# Computational Notebook: A Minibinder Against a DMP19-Like Protein

Target: DNA mimic protein DMP19 C-terminal domain-containing protein, from Planctomycetia.

Target sequence: MADIDLADVTFERILKQHGDDVDPSKIAKPQQTVMLVYHSFGIIGNGGFQYLFEGDFPGDPEFLLTRQAYKTIGASAASAAFEKAFAVFPNSTPPADIDRRLEMWQSKYKLMDAIKDKSSPDALYFDAMDGVMKKLNAYIKSNDAEFASLPE

Starting binder sequence: MLHFGVQRDLYRFLKKMAEKNENGSDEISEEELEVLKSLLEMNYLVRKADPEDKKELFEKLYKEFVEKHKDADISEEVKEFVIKVLRAIANQ

Predicted complex (target, then binder):
């Protein structure tokens, strides 16, 4: 099974159990971890950290659970990208207010800058993405009991 | 669903093109960069539009994109990538 397929199937099963609008802070940590990594992986892949920071995430408004989720699965390179992205903000913490968070991000980075700047948070994350899926799938397999009762 | 990400795929494309050009010059021209920049702007605008408006918005932006870049000198490799991205934006 390809790495993307396992994470994708598991994410869909989590949503079937809890609903599409589930608050990730209110579910068990292994399922929360899969949900936050999978969701942010698709968003950052499409538009970098700007797309992440412009989104409304009521259950993780400062993205602290999402950052921790990458550490939990052992995705060290992606974790480093998150740390660099967070360093844009005062106290290395994105504000919960969407407009403030996006304004601060855009004062430092533009969409095309990530493509030209290999040290940018976006470039670091893009270089790490294959490793993220490998770590996420290994995490799901190591915690299979936490996912076994999810609907097919 | 996890899918190809427009910005990730663009980053990987540009990295691959740079690796092929061992002579050290920019492998992507300024004209080609303007085309790619337009695609990122289109992706953002279509992403933000209400679902019922996306098709009409994409068709409008595509016409503007073609008119803006009709005389651009772009390589076949960049052109093929541009077509892939346009299809991805259209299917949002």
């Amino acid at each position: 099974m390809a790495d993307i397929d396992l994470a994708d199937v598991t994410f869909e099963r989590i949503l079937k159990q809890h609903g599409d609008d589930v608050d990730p802070s209110k579910i068990a940590k292994p399922q929360q971890t899969v949900m936050l990594v999978y969701h942010s992986f698709g968003i950052i892949g499409n538009g970098g950290f700007q797309y992440l920071f412009e989104g409304d995430f009521p259950g993780d408004p400062e993205f602290l659970l999402t950052r921790q989720a990458y550490k939990t699965i052992g995705a060290s390179a992606a974790s480093a990208a998150f740390e660099k992205a967070f360093a844009v903000f005062p106290n290395s913490t994105p504000p919960a207010d969407i407009d403030r968070r996006l304004e601060m991000w855009q004062s430092k980075y533009k969409l095309m800058d990530a493509i030209k700047d290999k040290s940018s948070p976006d470039a670091l994350y893009f270089d790490a993405m294959d490793g993220v899926m490998k770590k996420l799938n290994a995490y799901i397999k190591s915690n299979d009991a936490e996912f076994a009762s999810l609907p097919e | 669903m996890l899918h190809f990400g427009v910005q990730r795929d663009l980053y990987r494309f540009l990295k691959k093109m740079a690796e092929k050009n061992e002579n050290g010059s920019d492998e992507i021209s300024e004209e080609e960069l303007e085309v790619l920049k337009s695609l990122l702007e289109m992706n953002y605008l279509v992403r933000k539009a209400d679902p019922e408006d996306k098709k009409e918005l994409f068709e409008k932006l595509y016409k503007e994109f073609v008119e803006k870049h009709k005389d651009a000198d772009i390589s076949e490799e960049v052109k093929e990538f541009v077509i892939k991205v346009l299809r991805a934006i259209a299917n949002q």

Every complex here is a predicted structure, and every binding effect is judged by computation from those predictions; nothing is measured.

## 1. L10R

The parent sequence is the starting design. Its Leu10, in helix 1 of the binder, packs against the target's Ile115. The substitution puts a long, positively charged arginine there.

Honestly, the L10R variant looks like a large step backward in predicted binding. The model no longer settles on a trustworthy placement, so the new contacts cannot be read. A likely reason is that a charge is poorly suited to a spot facing oily Ile115. Leu10 stays.

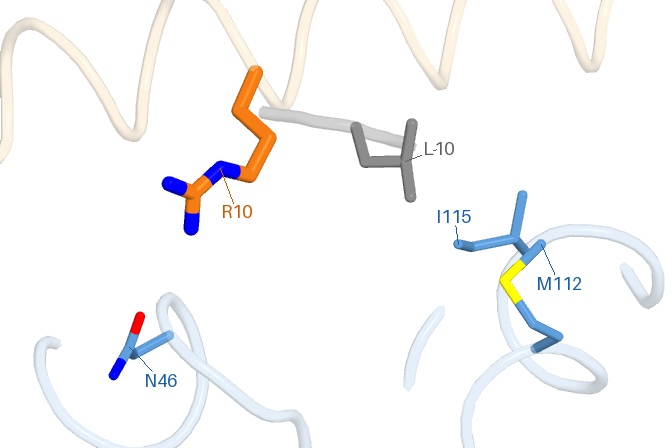
Close-up of L10R laid onto the earlier design's pose, with the old side chain gray, the new one orange and target residues Asn46, Met112 and Ile115 blue. Dashes in these pictures mark polar contacts in a single prediction; the description keeps to bonds found in a majority of the models.

## 2. R8Y/Y44P

Two binder positions change together. Arg8, in helix 1, pairs backbone to backbone with the target's Gly45 and packs on Gly45, Phe126 and Met129. Tyr44, in helix 2, makes a backbone hydrogen bond to the target's Tyr51, packs on Tyr51 and Glu54, and hydrogen-bonds to Glu54.

Curator note: with R8Y/Y44P in place, the binder is predicted to bind the target much worse. No reliable docked arrangement emerges. Proline tends to disrupt helices, which may contribute, but the two substitutions cannot be separated. Neither is kept.

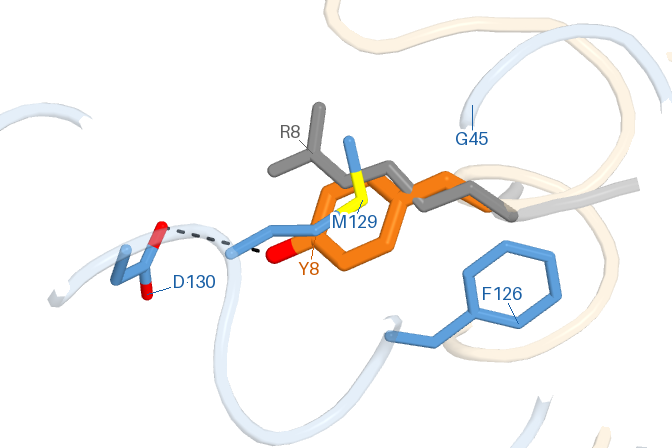
Close-up of R8Y near target residues Gly45, Phe126, Met129 and Asp130.

## 3. F81I

Phe81 lies in helix 4 of the binder and has no lasting contact with the target. The substitution exchanges its aromatic ring for a smaller, branched, still oily side chain.

Predicted binding verdict, F81I in the binder: greatly improved. Ile81 does not touch the target either. Elsewhere, the binder's Leu40 now packs on the target's Ile115, and the Asn43 side chain hydrogen-bonds to the backbone of Asn46, while Tyr44 loses its hydrogen bond to Glu54. The effect is presumably indirect, perhaps through packing inside the binder. F81I is carried forward into the parent sequence.

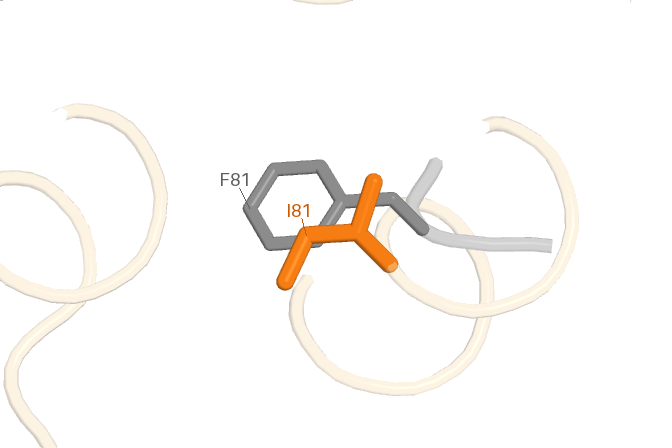
Close-up of F81I, where no target residue is close enough to be drawn.

## 4. R8Q/Y11F

Both substitutions fall in helix 1. Arg8 has the same Gly45, Phe126 and Met129 contacts as before. Tyr11 packs on the target's Ile115, Ala123, Phe126 and Asp127, and hydrogen-bonds to Asp127. Glutamine removes the charge at 8; phenylalanine keeps the ring at 11 but drops the hydroxyl.

R8Q/Y11F is predicted to render the binder far less potent than the parent sequence. The modelled complex is too uncertain to show what replaces the old contacts. Lost polar interactions may matter, but the pair leaves open which position is responsible. Both revert.

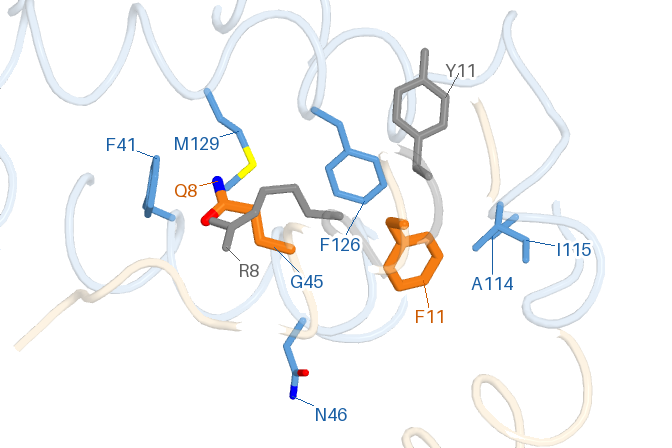
Close-up of R8Q and Y11F laid onto the earlier design's pose, near target residues Phe41, Gly45, Asn46, Ala114, Ile115, Phe126 and Met129.

## 5. Q7E/Y44W

Gln7, in helix 1, pairs through its backbone with the target's Gly45 and Asn46, packs on Gly47, Ala114 and Phe126, and hydrogen-bonds to Asp122. Tyr44, in helix 2, makes its backbone hydrogen bond to Tyr51 and packs on that residue. The variant places glutamate at 7 and tryptophan at 44.

Under Q7E/Y44W, predicted affinity for the target goes down sharply. Glu7 keeps the backbone pairing with Gly45 and gains a hydrogen bond to the backbone of Gly48, but it sits near the like-charged Asp122. Trp44 only grazes Gln50 and Glu54, while the binder's Phe4 now packs on Asn46. Repulsion between the two acids is a plausible cause, though Y44W may share the blame. The parent sequence is unchanged.

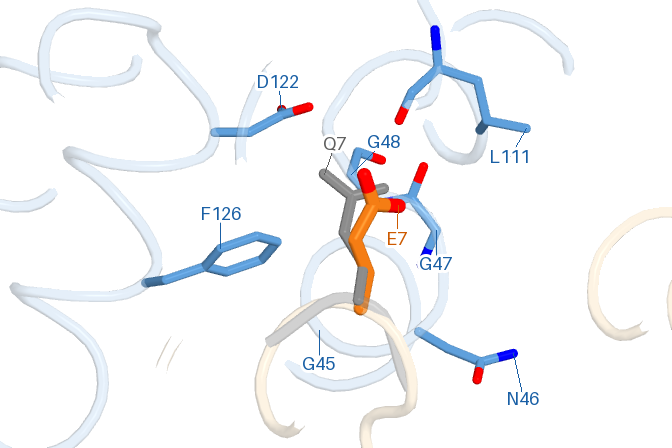
Close-up of Q7E near target residues Gly45, Asn46, Gly47, Gly48, Leu111, Asp122 and Phe126.

## 6. R8K

Arg8 is now changed alone, to lysine. The positive charge remains, but the arginine's broad, flat end group is gone. The old residue packs on the target's Gly45, Phe126 and Met129 and pairs with Gly45 through its backbone.

The complex between the target and the R8K variant is predicted to bind less tightly than the parent sequence. Lys8 keeps all of those contacts. Gln7, Tyr11 and Tyr44 even gain some, while Leu10 loses Ile115. The contacts do not clearly explain the decline; it may be that positive charge alone does not replace arginine. Arg8 stays.

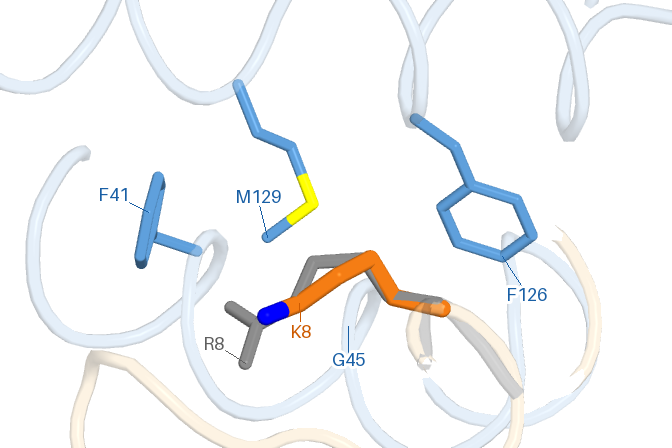
Close-up of R8K near target residues Phe41, Gly45, Phe126 and Met129.

## 7. L10K/K37R

Leu10, in helix 1, packs on the target's Ile115; Lys37, in helix 2, packs on Met112. Lysine brings a charge to position 10, while arginine preserves the charge at 37.

Honestly, the L10K/K37R variant looks like a major step backward by prediction. The model offers no dependable interface to inspect. As with L10R, a charge facing Ile115 is a reasonable suspect, although K37R is not tested separately. Neither substitution is retained.

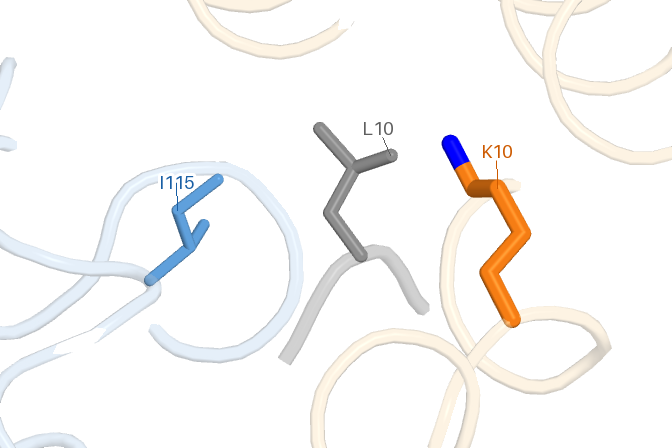
Close-up of L10K laid onto the earlier design's pose, near target residue Ile115.

## 8. Y11K

Tyr11, in helix 1, lies against the target's Ile115, Ala123 and Phe126 and both packs on and hydrogen-bonds to Asp127. Lysine offers a positive charge near that acid but no aromatic ring.

Curator note: with Y11K in place, the binder is expected to bind the target much worse. Its position on the target cannot be predicted with confidence. Possible attraction to Asp127 apparently does not make up for losing the ring. Tyr11 remains.

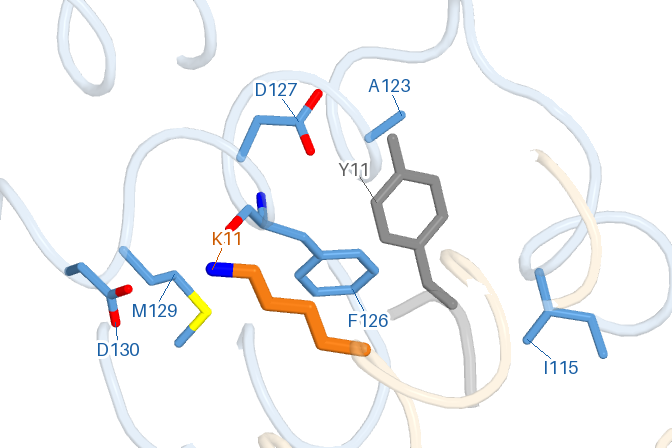
Close-up of Y11K laid onto the earlier design's pose, near target residues Ile115, Ala123, Phe126, Asp127, Met129 and Asp130.

## 9. E41K/R47L

Both positions are in helix 2. Glu41 has no stable target contact. Arg47 packs on the target's Tyr51, hydrogen-bonds to that residue's backbone and forms a salt bridge with Glu54. The variant reverses the charge at 41 and makes 47 oily.

Predicted binding verdict, E41K/R47L in the binder: about steady. Lys41 brushes Leu111, and Leu47 packs on Asn46 and Tyr51 without the salt bridge. Nearby, Tyr44 reaches Gln50 and Lys48 packs on Glu54. These gains may offset the lost charge pairing, but the separate effects are unknown. The parent sequence stands.

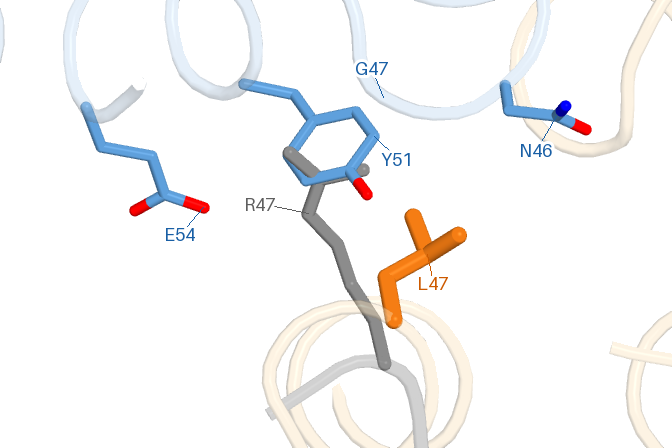
Close-up of R47L near target residues Asn46, Gly47, Tyr51 and Glu54.

## 10. Q7F

Gln7 is tested alone here. Its polar side chain packs on the target's Gly47, Ala114 and Phe126 and hydrogen-bonds to Asp122, while its backbone pairs with Gly45 and Asn46. Phenylalanine is larger and oily.

Q7F is predicted to render the binder far less potent than the parent sequence. Phe7 keeps the backbone pairing and packs more widely, adding Leu111 and Ile115, but the Asp122 hydrogen bond disappears. Leu10 and Leu40 also lose Ile115, although Arg8 and Lys48 gain salt bridges with Asp130 and Glu54. The extra packing seems not to compensate for the lost polar group and displaced neighbors. Gln7 stays.

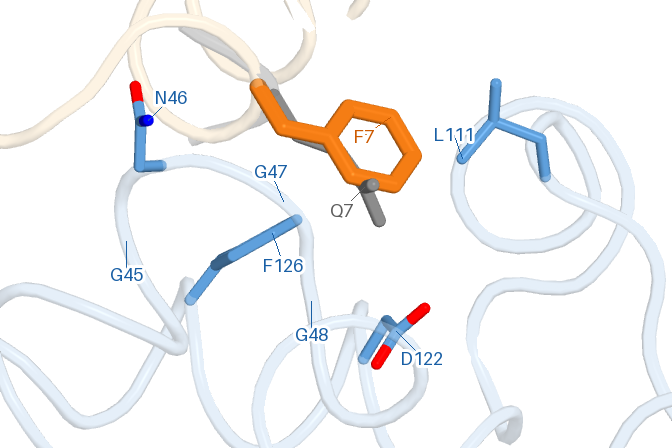
Close-up of Q7F near target residues Gly45, Asn46, Gly47, Gly48, Leu111, Asp122 and Phe126.

## 11. Y11H

Tyr11 returns to the test, again with its packing on Ile115, Ala123, Phe126 and Asp127 and its hydrogen bond to Asp127. Histidine is also aromatic, but smaller and more polar.

Under Y11H, predicted affinity for the target goes down by a large margin. The interface cannot be modelled convincingly. Histidine's smaller ring may not fill the tyrosine's place. Tyr11 is kept.

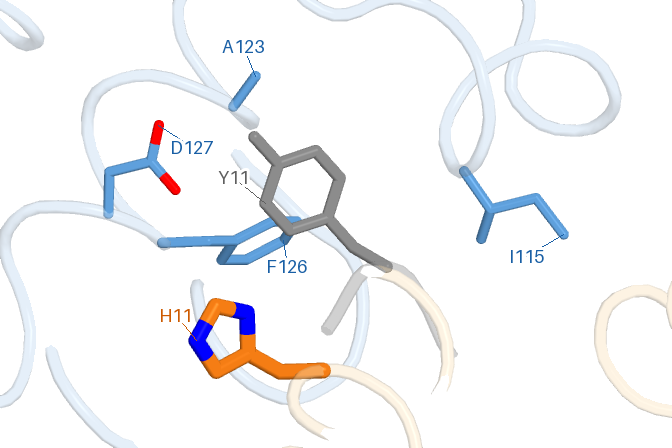
Close-up of Y11H laid onto the earlier design's pose, near target residues Ile115, Ala123, Phe126 and Asp127.

## 12. L40I

Leu40, in helix 2, packs on the target's Met112 and Ile115. Isoleucine is equally oily but branches differently.

The complex between the target and the L40I variant is predicted to bind about as tightly as the parent sequence. Ile40 keeps both contacts and adds Leu111. Tyr44 regains its hydrogen bond to Glu54, while Leu10 loses Ile115 and Asn43 loses the Asn46 backbone. Similar oiliness probably explains the tolerance. Leu40 remains in the parent.

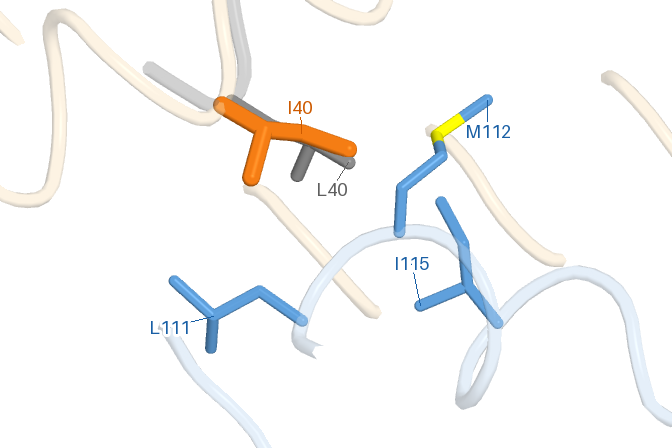
Close-up of L40I near target residues Leu111, Met112 and Ile115.

## 13. K48Y

Lys48, in helix 2, makes only a marginal contact with the target's Glu54. Tyrosine replaces its flexible charged chain with a bulky ring bearing a hydroxyl.

Honestly, the K48Y variant looks like a severe step backward in the predictions. Yet Tyr48 packs on Glu54 and hydrogen-bonds to it; the only listed loss is Leu10's contact with Ile115. These contacts do not explain the size of the drop, though the ring's bulk may be awkward here. Lys48 stays.

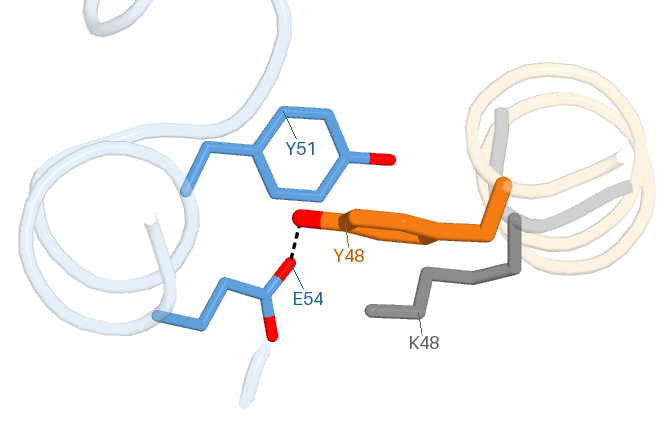
Close-up of K48Y near target residues Tyr51 and Glu54.

## 14. L36K

Leu36, in helix 2, has no steady contact with the target. Lysine exchanges an oily side chain for a charged one.

Curator note: with L36K in place, the binder is predicted to bind the target much worse. The docked pose becomes unreliable. With no direct contact to lose, the cause is unclear; the charge may disturb packing within the binder. Leu36 is restored.

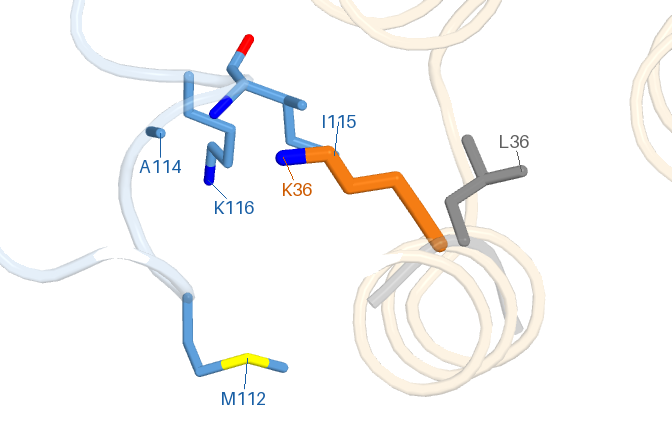
Close-up of L36K laid onto the earlier design's pose, near target residues Met112, Ala114, Ile115 and Lys116.

## 15. L2H/K48N

Leu2, in the loop before helix 1, packs on the target's Gly42. Lys48, in helix 2, just reaches Glu54. Histidine makes position 2 more polar, and asparagine makes 48 shorter and neutral.

Predicted binding verdict, L2H/K48N in the binder: improved. His2 lightly meets Tyr38, Asn48 hydrogen-bonds to Glu54, and Tyr44 also packs on Glu54. The compact polar group at 48 may help, but K48Y gains a similar bond and fares badly, so that bond alone is not an adequate explanation. Credit cannot be divided between the substitutions. Both are carried forward.

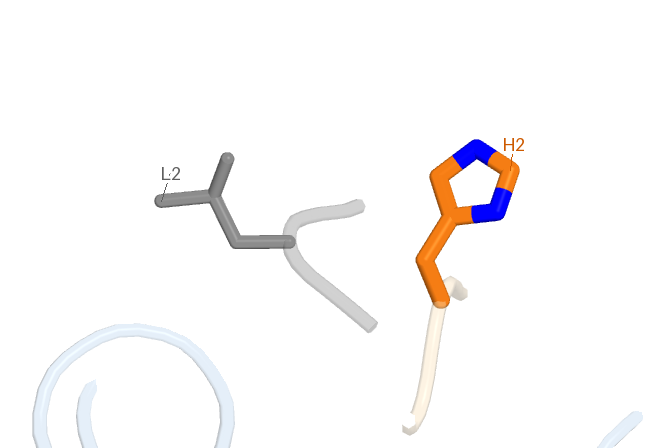
Close-up of L2H, with the old binder laid onto the new pose and no target residue close enough to be drawn.

## Final design

The overall best combines F81I with L2H/K48N, and is predicted to bind far better than the starting design.

Final binder sequence: MHHFGVQRDLYRFLKKMAEKNENGSDEISEEELEVLKSLLEMNYLVRNADPEDKKELFEKLYKEFVEKHKDADISEEVKEIVIKVLRAIANQ

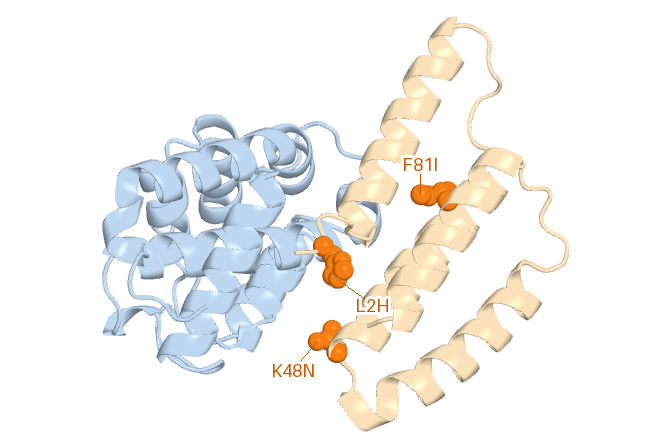
The whole final complex, with the target pale blue, the binder pale orange and the side chains that differ from the start shown as orange spheres.

## What this target wants from a binder

The predictions favor a helix 1 that keeps Gln7, Arg8, Leu10 and Tyr11. Position 7 favors a neutral polar side chain: phenylalanine fails alone, and glutamate fails alongside Y44W. Its bond to Asp122 is absent from the final model, however, so that contact may not be the whole story. Position 8 favors arginine over lysine. Position 10 calls for an oily residue rather than a charge, even though its contact with Ile115 comes and goes. Position 11 favors tyrosine, with both its ring and its hydrogen bond to Asp127; lysine and histidine each fare far worse.

In helix 2, position 40 accepts leucine or isoleucine against Met112 and Ile115. Position 47 can apparently give up its charge when E41K accompanies the change. Position 48 tolerates asparagine beside L2H, but not tyrosine alone. The poor results at 44 come only from paired substitutions, so its needs remain uncertain.

Residues away from the target matter too: F81I helps greatly, while L36K hurts. The predictions favor avoiding charges at oily positions, acids near Asp122, and the assumption that more contacts mean tighter binding.